Client: The target is the MsrB domain of Helicobacter pylori peptide methionine sulfoxide reductase MsrA/MsrB: DEVLKKKLTKLQYEVTQNKHTEKPFENEYYNKEEEGIYVDITTGEPLFSSADKYDSGCGWPSFSKPINKDVVKYEDDESLNRKRIEVLSRIGKAHLGHVFNDGPKELGGLRYCINSAALRFIPL

The starting antibody Fv is: VH: QVQLVQSGAEVKKPGASVKVSCKASGYTFTDYNIHWVRQAPGQGLEWVGWISTYIDFAFYAQKFRGRVTMTRDTSISTAYMELSRLRSDDTAVYYCARVPLDVLLFIYHVDPWGRGTLVTVSS VL: QAVLTQPPSVSGAPGQRVTISCTGSSSLIGEGYDVHWYQQLPGTAPKLLIYEDDERPSGVPDRFSGSKSGTSASLAITGLQAEDEADYYCQSFDPDRFVLVFGGGTQLTVL

Structure prediction before any mutation:
Amino acid sequence: DEVLKKKLTKLQYEVTQNKHTEKPFENEYYNKEEEGIYVDITTGEPLFSSADKYDSGCGWPSFSKPINKDVVKYEDDESLNRKRIEVLSRIGKAHLGHVFNDGPKELGGLRYCINSAALRFIPL
Amino acid sequence: QVQLVQSGAEVKKPGASVKVSCKASGYTFTDYNIHWVRQAPGQGLEWVGWISTYIDFAFYAQKFRGRVTMTRDTSISTAYMELSRLRSDDTAVYYCARVPLDVLLFIYHVDPWGRGTLVTVSS
Amino acid sequence: QAVLTQPPSVSGAPGQRVTISCTGSSSLIGEGYDVHWYQQLPGTAPKLLIYEDDERPSGVPDRFSGSKSGTSASLAITGLQAEDEADYYCQSFDPDRFVLVFGGGTQLTVL
């Protein structure tokens, strides 16, 4: 935890460790189109691929699925007086964002709405 | 105890391919990544790449992209590195080594190392 | 590409103290990036000796110690013994290229 405070920016720390949400349309990856992978900012574990990224219009990077189903975990989140499904990284246990059922049907119907500050992009 | 047992030495001609295996024991294979590092005769250590054993995802040093493939078989706790289009300067001892998945990105170290596999490329 | 620089060789007599330096750019060695050390005995694989700048794994004698200041890391060996004769490598992580980086190695001779 002290190592994380030293190595992460304040935003990265607050998002991953304290479940803060970045501002929409004012985050590093919401409109990134470059080919590559997105890894857990804390551990480097691969989480998402650019191939699964799409423009949902929500203001945060959106993915139809993780790079592998087992790299993320899910928890119920009833904050803000509504029920959402929190997405966390398996290894780092970092808060990533939420998953919703309103994604494109042709891509499986899911929308992973993920904070840029929880990710580091690695170009292929 | 924790061990990484590598396949035996290989002699290859230029243009051929080699596949080195690394069998893990003494720990849960999918809790650790496997890194590959090589050492040419009389030279230092050179990182080749790594594979996530849990999700079968590999990332390679730029120098080797297009020639190296890393895979694993979780049913026998074994990682593999295949290097194609071999050249004489690929002659080296190839080591596998593991990295815990819970190690923070910026403090990566490797432990333990396999004993190494000598690959000799000669015409 | 990213480089960690070590002296090619050092020597010492039994019982003496030797140090091995490891220097690099601020992106490899500096505040926030850890340096690790490996011992490679002749004909064997490397073995983790020091991790996270100054931590010893179980089984490594306390006469081995690590330190870091600025863009330089140092491995110290006190009470030098014949079995310490080996090659020693420092290692860091380059986040910009997403690779492990090893120093060139230092050959320790015990006279």

Consultant: All structures and binding outcomes here are computed predictions, not measurements.

Client: Numbering each chain sequentially, VH Tyr54 rests against target Asp70 and Arg90, and VL Phe98 against target Gly44 and Ile122. Does combining VH Tyr54→Ser with VL Phe98→Val strengthen binding?

Consultant: No, predicted binding gets far weaker, so the starting design remains our template, the best so far. No reliable pose emerges. Removing two aromatic rings may cost too much packing, but their effects cannot be separated.

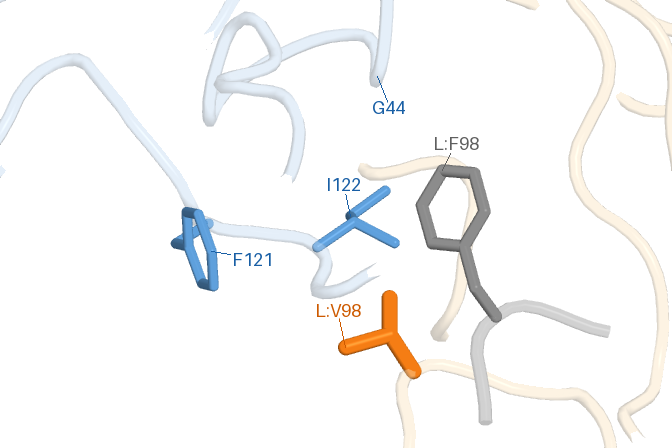
VL Phe98→Val, old side chain gray and new orange, with target Gly44, Phe121 and Ile122 in blue. Here and below, any dashes link polar atoms that lie close in one sampled model; a bond that most other predictions lack is treated as absent in the text.

Client: VH Leu101, in CDR-H3, touches target Ile91. Is the Leu101→Gln variant a stronger binder than the template?

Consultant: Yes, it is predicted stronger and becomes the template. Glutamine keeps the Ile91 contact and hydrogen-bonds to target Arg90, although VH Tyr108 loses its bond to the target Thr43 backbone. An amide may suit this partly polar spot, but the new bond need not explain the gain.

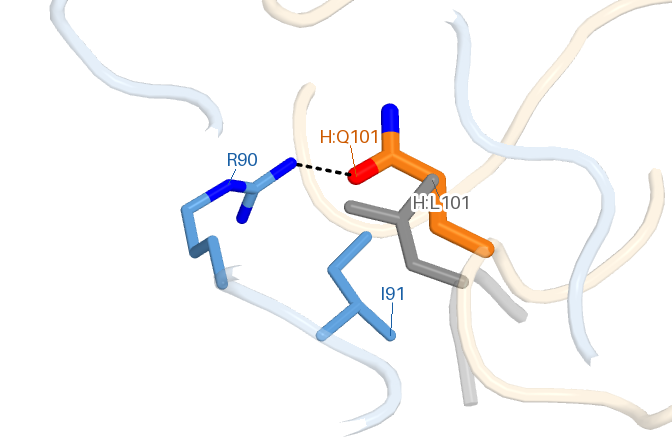
VH Leu101→Gln with target Arg90 and Ile91.

Client: VH Asp102 grazes target Thr43 and Ile91, VH Val103 grazes target Thr42 and Thr43, and VH Tyr108 now lacks a steady contact. Would Asp102→Glu, Val103→Leu and Tyr108→Trp together make binding weaker or stronger?

Consultant: Stronger, the predictions suggest, and all three join the template. The new side chains only brush the target around Thr43, while VL Phe98 gains contact with target Val39. These contacts hardly explain the improvement, and no single mutation can take the credit.

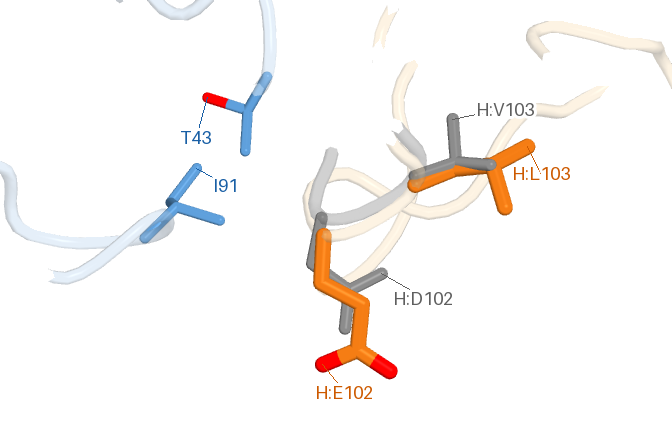
VH Asp102→Glu and Val103→Leu with target Thr43 and Ile91.

Client: VH Leu104 nestles against target Val3, Leu4 and Thr42. Does Leu104→Ile strengthen binding?

Consultant: No, modelled binding gets weaker, so leucine stays. Isoleucine still meets the helical Val3 and Leu4 but loses Thr42, and contacts shift elsewhere. Branching nearer the backbone probably makes it worse at spanning helix and loop.

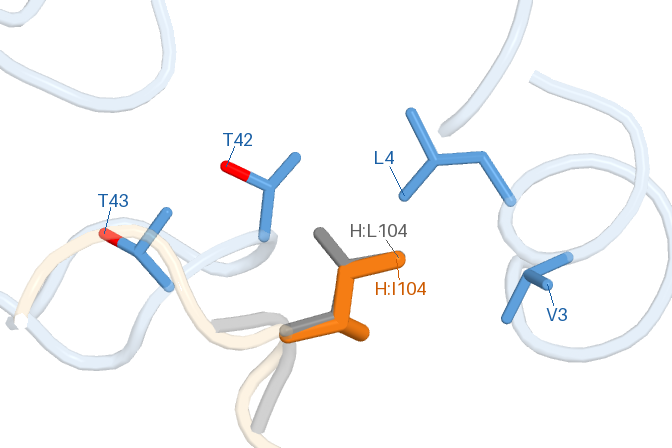
VH Leu104→Ile with target Val3, Leu4, Thr42 and Thr43.

Client: VL Asp34, in CDR-L1, forms a salt bridge with target Lys7. Is the Asp34→Gln variant a stronger binder?

Consultant: No, it is predicted weaker, and aspartate stays. Glutamine touches and hydrogen-bonds to Lys7, but the salt bridge goes, as does the backbone bond from VL Gly32 to that lysine. A neutral amide seems a poor substitute for the negative charge.

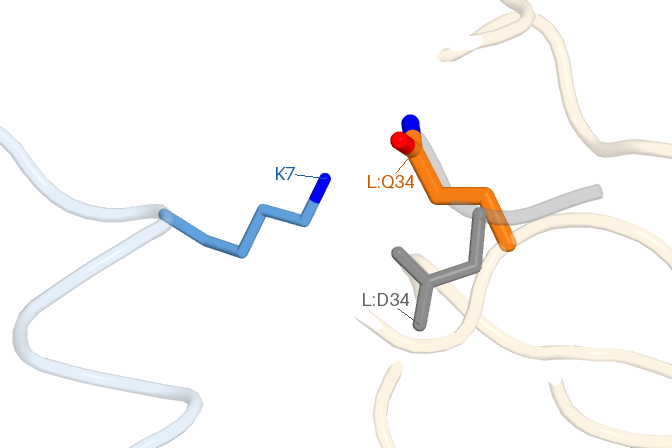
VL Asp34→Gln with target Lys7.

Client: Neighbouring VL Tyr33 only skims target Lys7 and Arg120. Would the Tyr33→Asn variant bind weaker or stronger?

Consultant: Probably neither; the predictions are roughly equal, and the template stands. Asparagine brushes Lys7, whose backbone partner switches from VL Gly32 to VL Glu31. The ring apparently contributes little here.

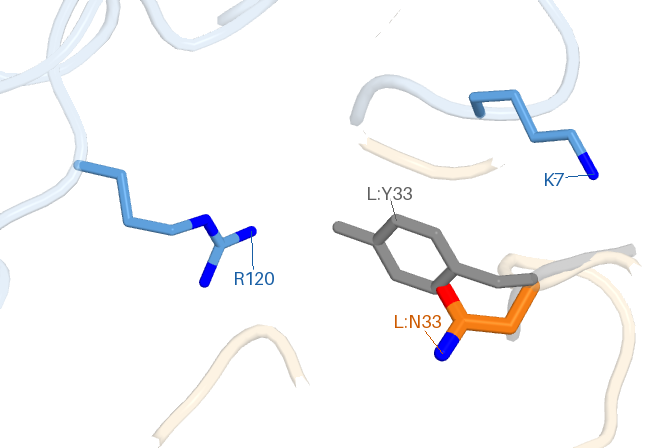
VL Tyr33→Asn with target Lys7 and Arg120.

Client: VH Gln101 hydrogen-bonds to target Arg90 and leans on Ile91. Does the reversal Gln101→Leu strengthen binding?

Consultant: No, computed binding stays about the same, and glutamine remains. Leucine keeps the Ile91 contact, while VH Tyr54 takes over bonding to Arg90. That compensation may be why glutamine's earlier advantage does not show in this template.

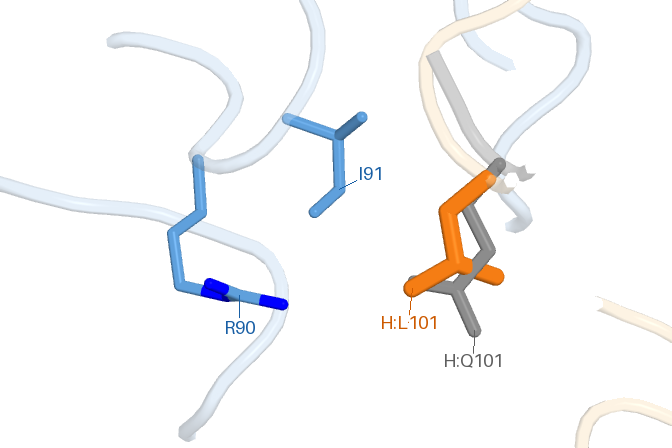
VH Gln101→Leu with target Arg90 and Ile91.

Client: VL Phe98, in CDR-L3, lies against target Val39, Gly44 and Ile122. Is the Phe98→Leu variant a stronger binder?

Consultant: No, it is expected to be weaker and is dropped. Of those partners, leucine reaches only Ile122. It probably fits this patch less well than the flat ring, though that does not make a ring essential.

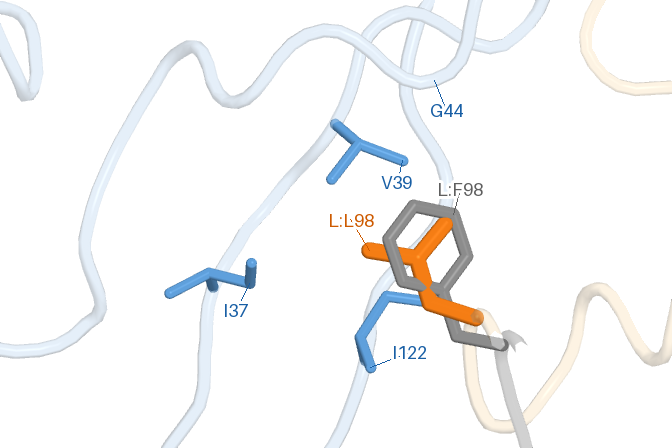
VL Phe98→Leu with target Ile37, Val39, Gly44 and Ile122.

Client: The next round combines VH Ile55→Gln, VH Leu104→Ser and VL Phe98→Arg. On the target, Ile55 touches Asn68 and Val71; Leu104 touches Val3, Leu4 and Thr42; and Phe98 touches Val39, Gly44 and Ile122. Would binding be weaker or stronger?

Consultant: Far weaker, by prediction, so none is kept. There is no trustworthy pose to read contacts from. Making three hydrophobic contact residues polar or charged plausibly disrupts packing, but the blame cannot be divided.

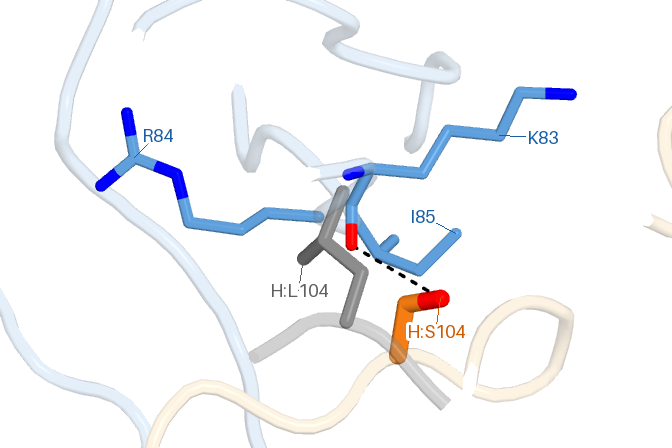
VH Leu104→Ser, with the old binder laid onto the new pose, beside target Lys83, Arg84 and Ile85.

Client: VH Tyr54, in CDR-H2, sits against target Arg90. Does Tyr54→Gln strengthen binding?

Consultant: No, predicted binding gets weaker, and tyrosine stays. Glutamine hydrogen-bonds to Arg90, but VH Gln101 loses its own bond there and VH Trp50 loses contact with target Pro46. A broad aromatic face likely serves this site better than an amide.

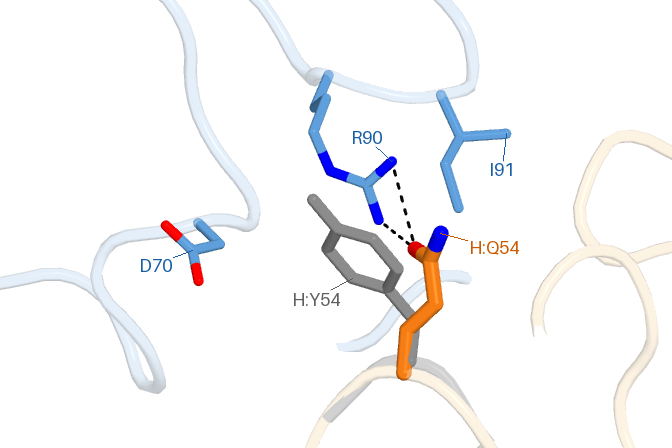
VH Tyr54→Gln with target Asp70, Arg90 and Ile91.

Client: VH Glu102 scarcely reaches target Thr43 and Ile91. Is the Glu102→Asp variant a stronger binder?

Consultant: No, it is computed to be equivalent, so glutamate remains. Aspartate is just as peripheral, although VH Tyr54 shifts from target Arg90 to Glu45 and Val71. The acid's length seems unimportant, arguing against it alone driving the earlier triple mutation's gain.

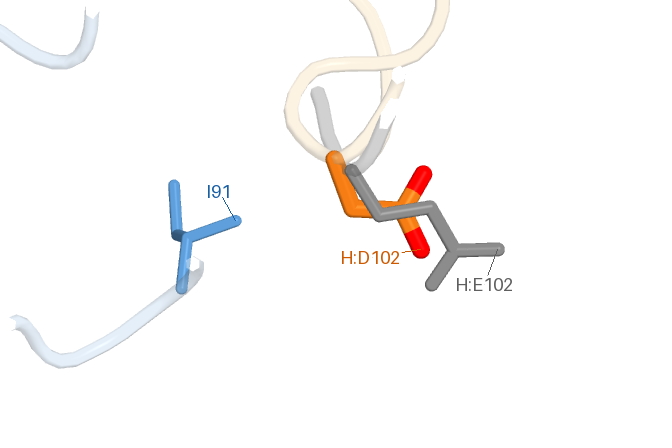
VH Glu102→Asp with target Ile91.

Client: VH Leu103 grazes target Thr43, and the VL Gly32 backbone hydrogen-bonds to target Lys7. Would VH Leu103→Gly with VL Gly32→Val bind weaker or stronger?

Consultant: Probably neither; modelled binding is roughly equal, and the template is unchanged. Glycine still grazes Thr43, and valine keeps the Lys7 bond. Presumably one position is marginal, and the other's backbone bond needs no particular side chain.

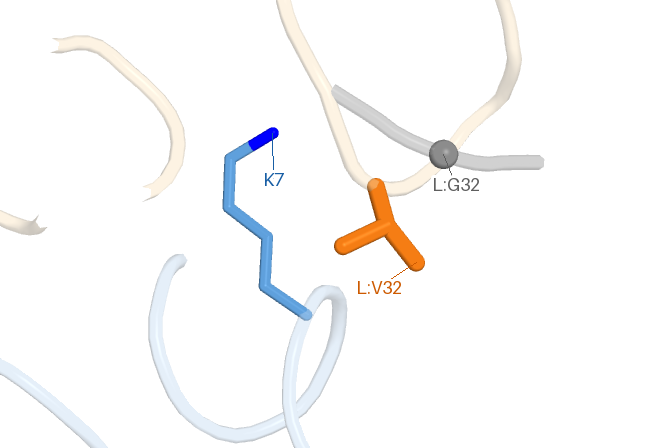
VL Gly32→Val with target Lys7.

Client: Returning to VH Gln101, which contacts target Arg90 and Ile91, does Gln101→Arg strengthen binding?

Consultant: No, predicted binding stays about the same, so glutamine is kept. Arginine trades the Arg90 hydrogen bond for a salt bridge with target Glu45. Leucine, glutamine and arginine all lie against Ile91, which may be why they are interchangeable in this template.

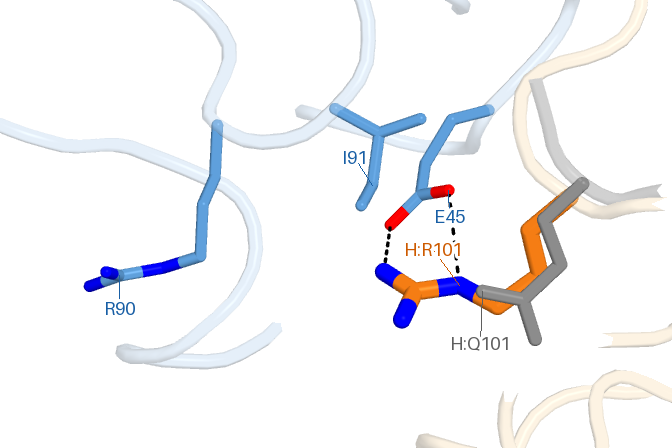
VH Gln101→Arg with target Glu45, Arg90 and Ile91.

Client: VL Gly32 holds target Lys7 through its backbone alone. Is the Gly32→Gln variant a stronger binder?

Consultant: Yes, slightly stronger in the predictions, and it becomes the template. Glutamine keeps that bond and adds one to the lysine's backbone. VL Glu31 also bonds to Lys7, and VL Tyr33 to target Arg120, though VL Pro95 loses its Arg120 contact. The richer polar network may supply the small gain.

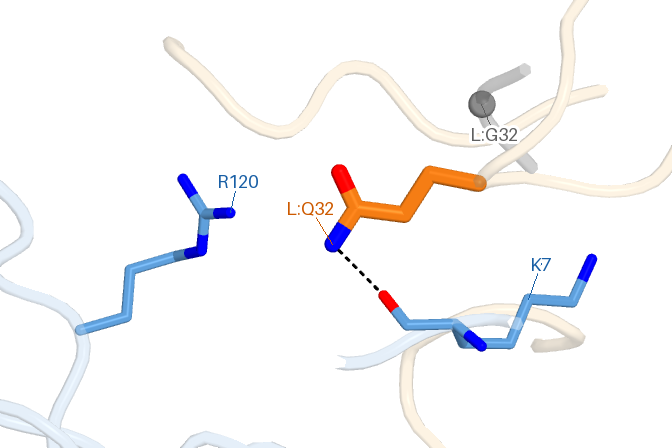
VL Gly32→Gln with target Lys7 and Arg120.

Client: VH Trp108 brushes target Thr43 and Gly44, while VL Phe98 covers target Val39, Gly44 and Ile122. Would VH Trp108→Tyr with VL Phe98→Gly bind weaker or stronger?

Consultant: Slightly stronger, the predictions suggest, and both are kept. Tyrosine has no steady contact, glycine only skims Ile122, and VL Pro95 regains target Arg120. The contacts do not explain why this pair helps when leucine at VL 98 hurts. Glycine might let the loop settle differently, but neither mutation is isolated.

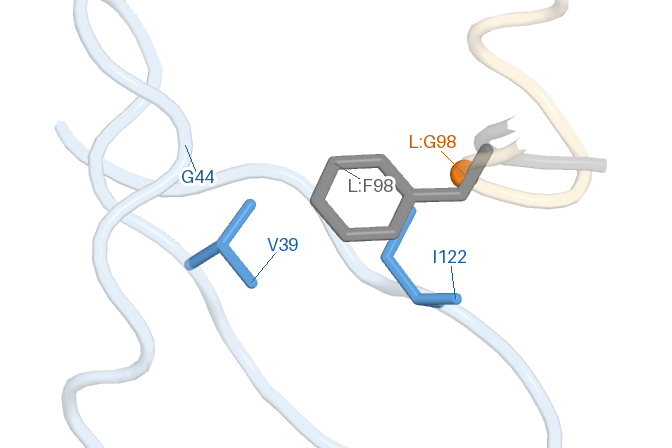
VL Phe98→Gly with target Val39, Gly44 and Ile122.

Client: Which design is best overall?

Consultant: This last template, predicted to bind far better than the start. It carries VH Leu101→Gln, Asp102→Glu and Val103→Leu, plus VL Gly32→Gln and Phe98→Gly: VH: QVQLVQSGAEVKKPGASVKVSCKASGYTFTDYNIHWVRQAPGQGLEWVGWISTYIDFAFYAQKFRGRVTMTRDTSISTAYMELSRLRSDDTAVYYCARVPQELLLFIYHVDPWGRGTLVTVSS VL: QAVLTQPPSVSGAPGQRVTISCTGSSSLIGEQYDVHWYQQLPGTAPKLLIYEDDERPSGVPDRFSGSKSGTSASLAITGLQAEDEADYYCQSFDPDRGVLVFGGGTQLTVL

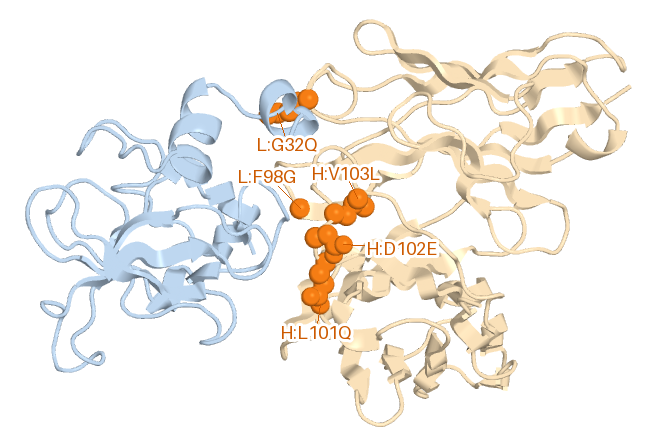
The final complex, target pale blue and binder pale orange, with side chains that differ from the start as orange spheres.

Client: What does this target want from a binder?

Consultant: The predictions favor hydrophobic packing from VH and polar contacts from VL. In VH, they prefer aromatic Tyr54 against target Arg90, Leu104 spanning target Val3, Leu4 and Thr42, and a side chain at 101 that reaches target Ile91. In VL, they favor acidic Asp34 and, slightly, Gln32 around target Lys7.

VH Trp50, Phe57 and Phe59 cover the target surface around Pro46, Ile37 and Ile122, VH Leu105 bonds backbone to backbone with target Thr42, and VH Phe106 meets target Lys7 and Leu8, though no round varies these. VH 102, VH 103 and VL 33 appear tolerant. VL 98 accepts phenylalanine, or glycine alongside VH Tyr108.

The predictions discourage neutralizing VL Asp34, removing the VH Tyr54 ring, placing isoleucine at VH 104 or leucine at VL 98, and making several hydrophobic contacts polar at once.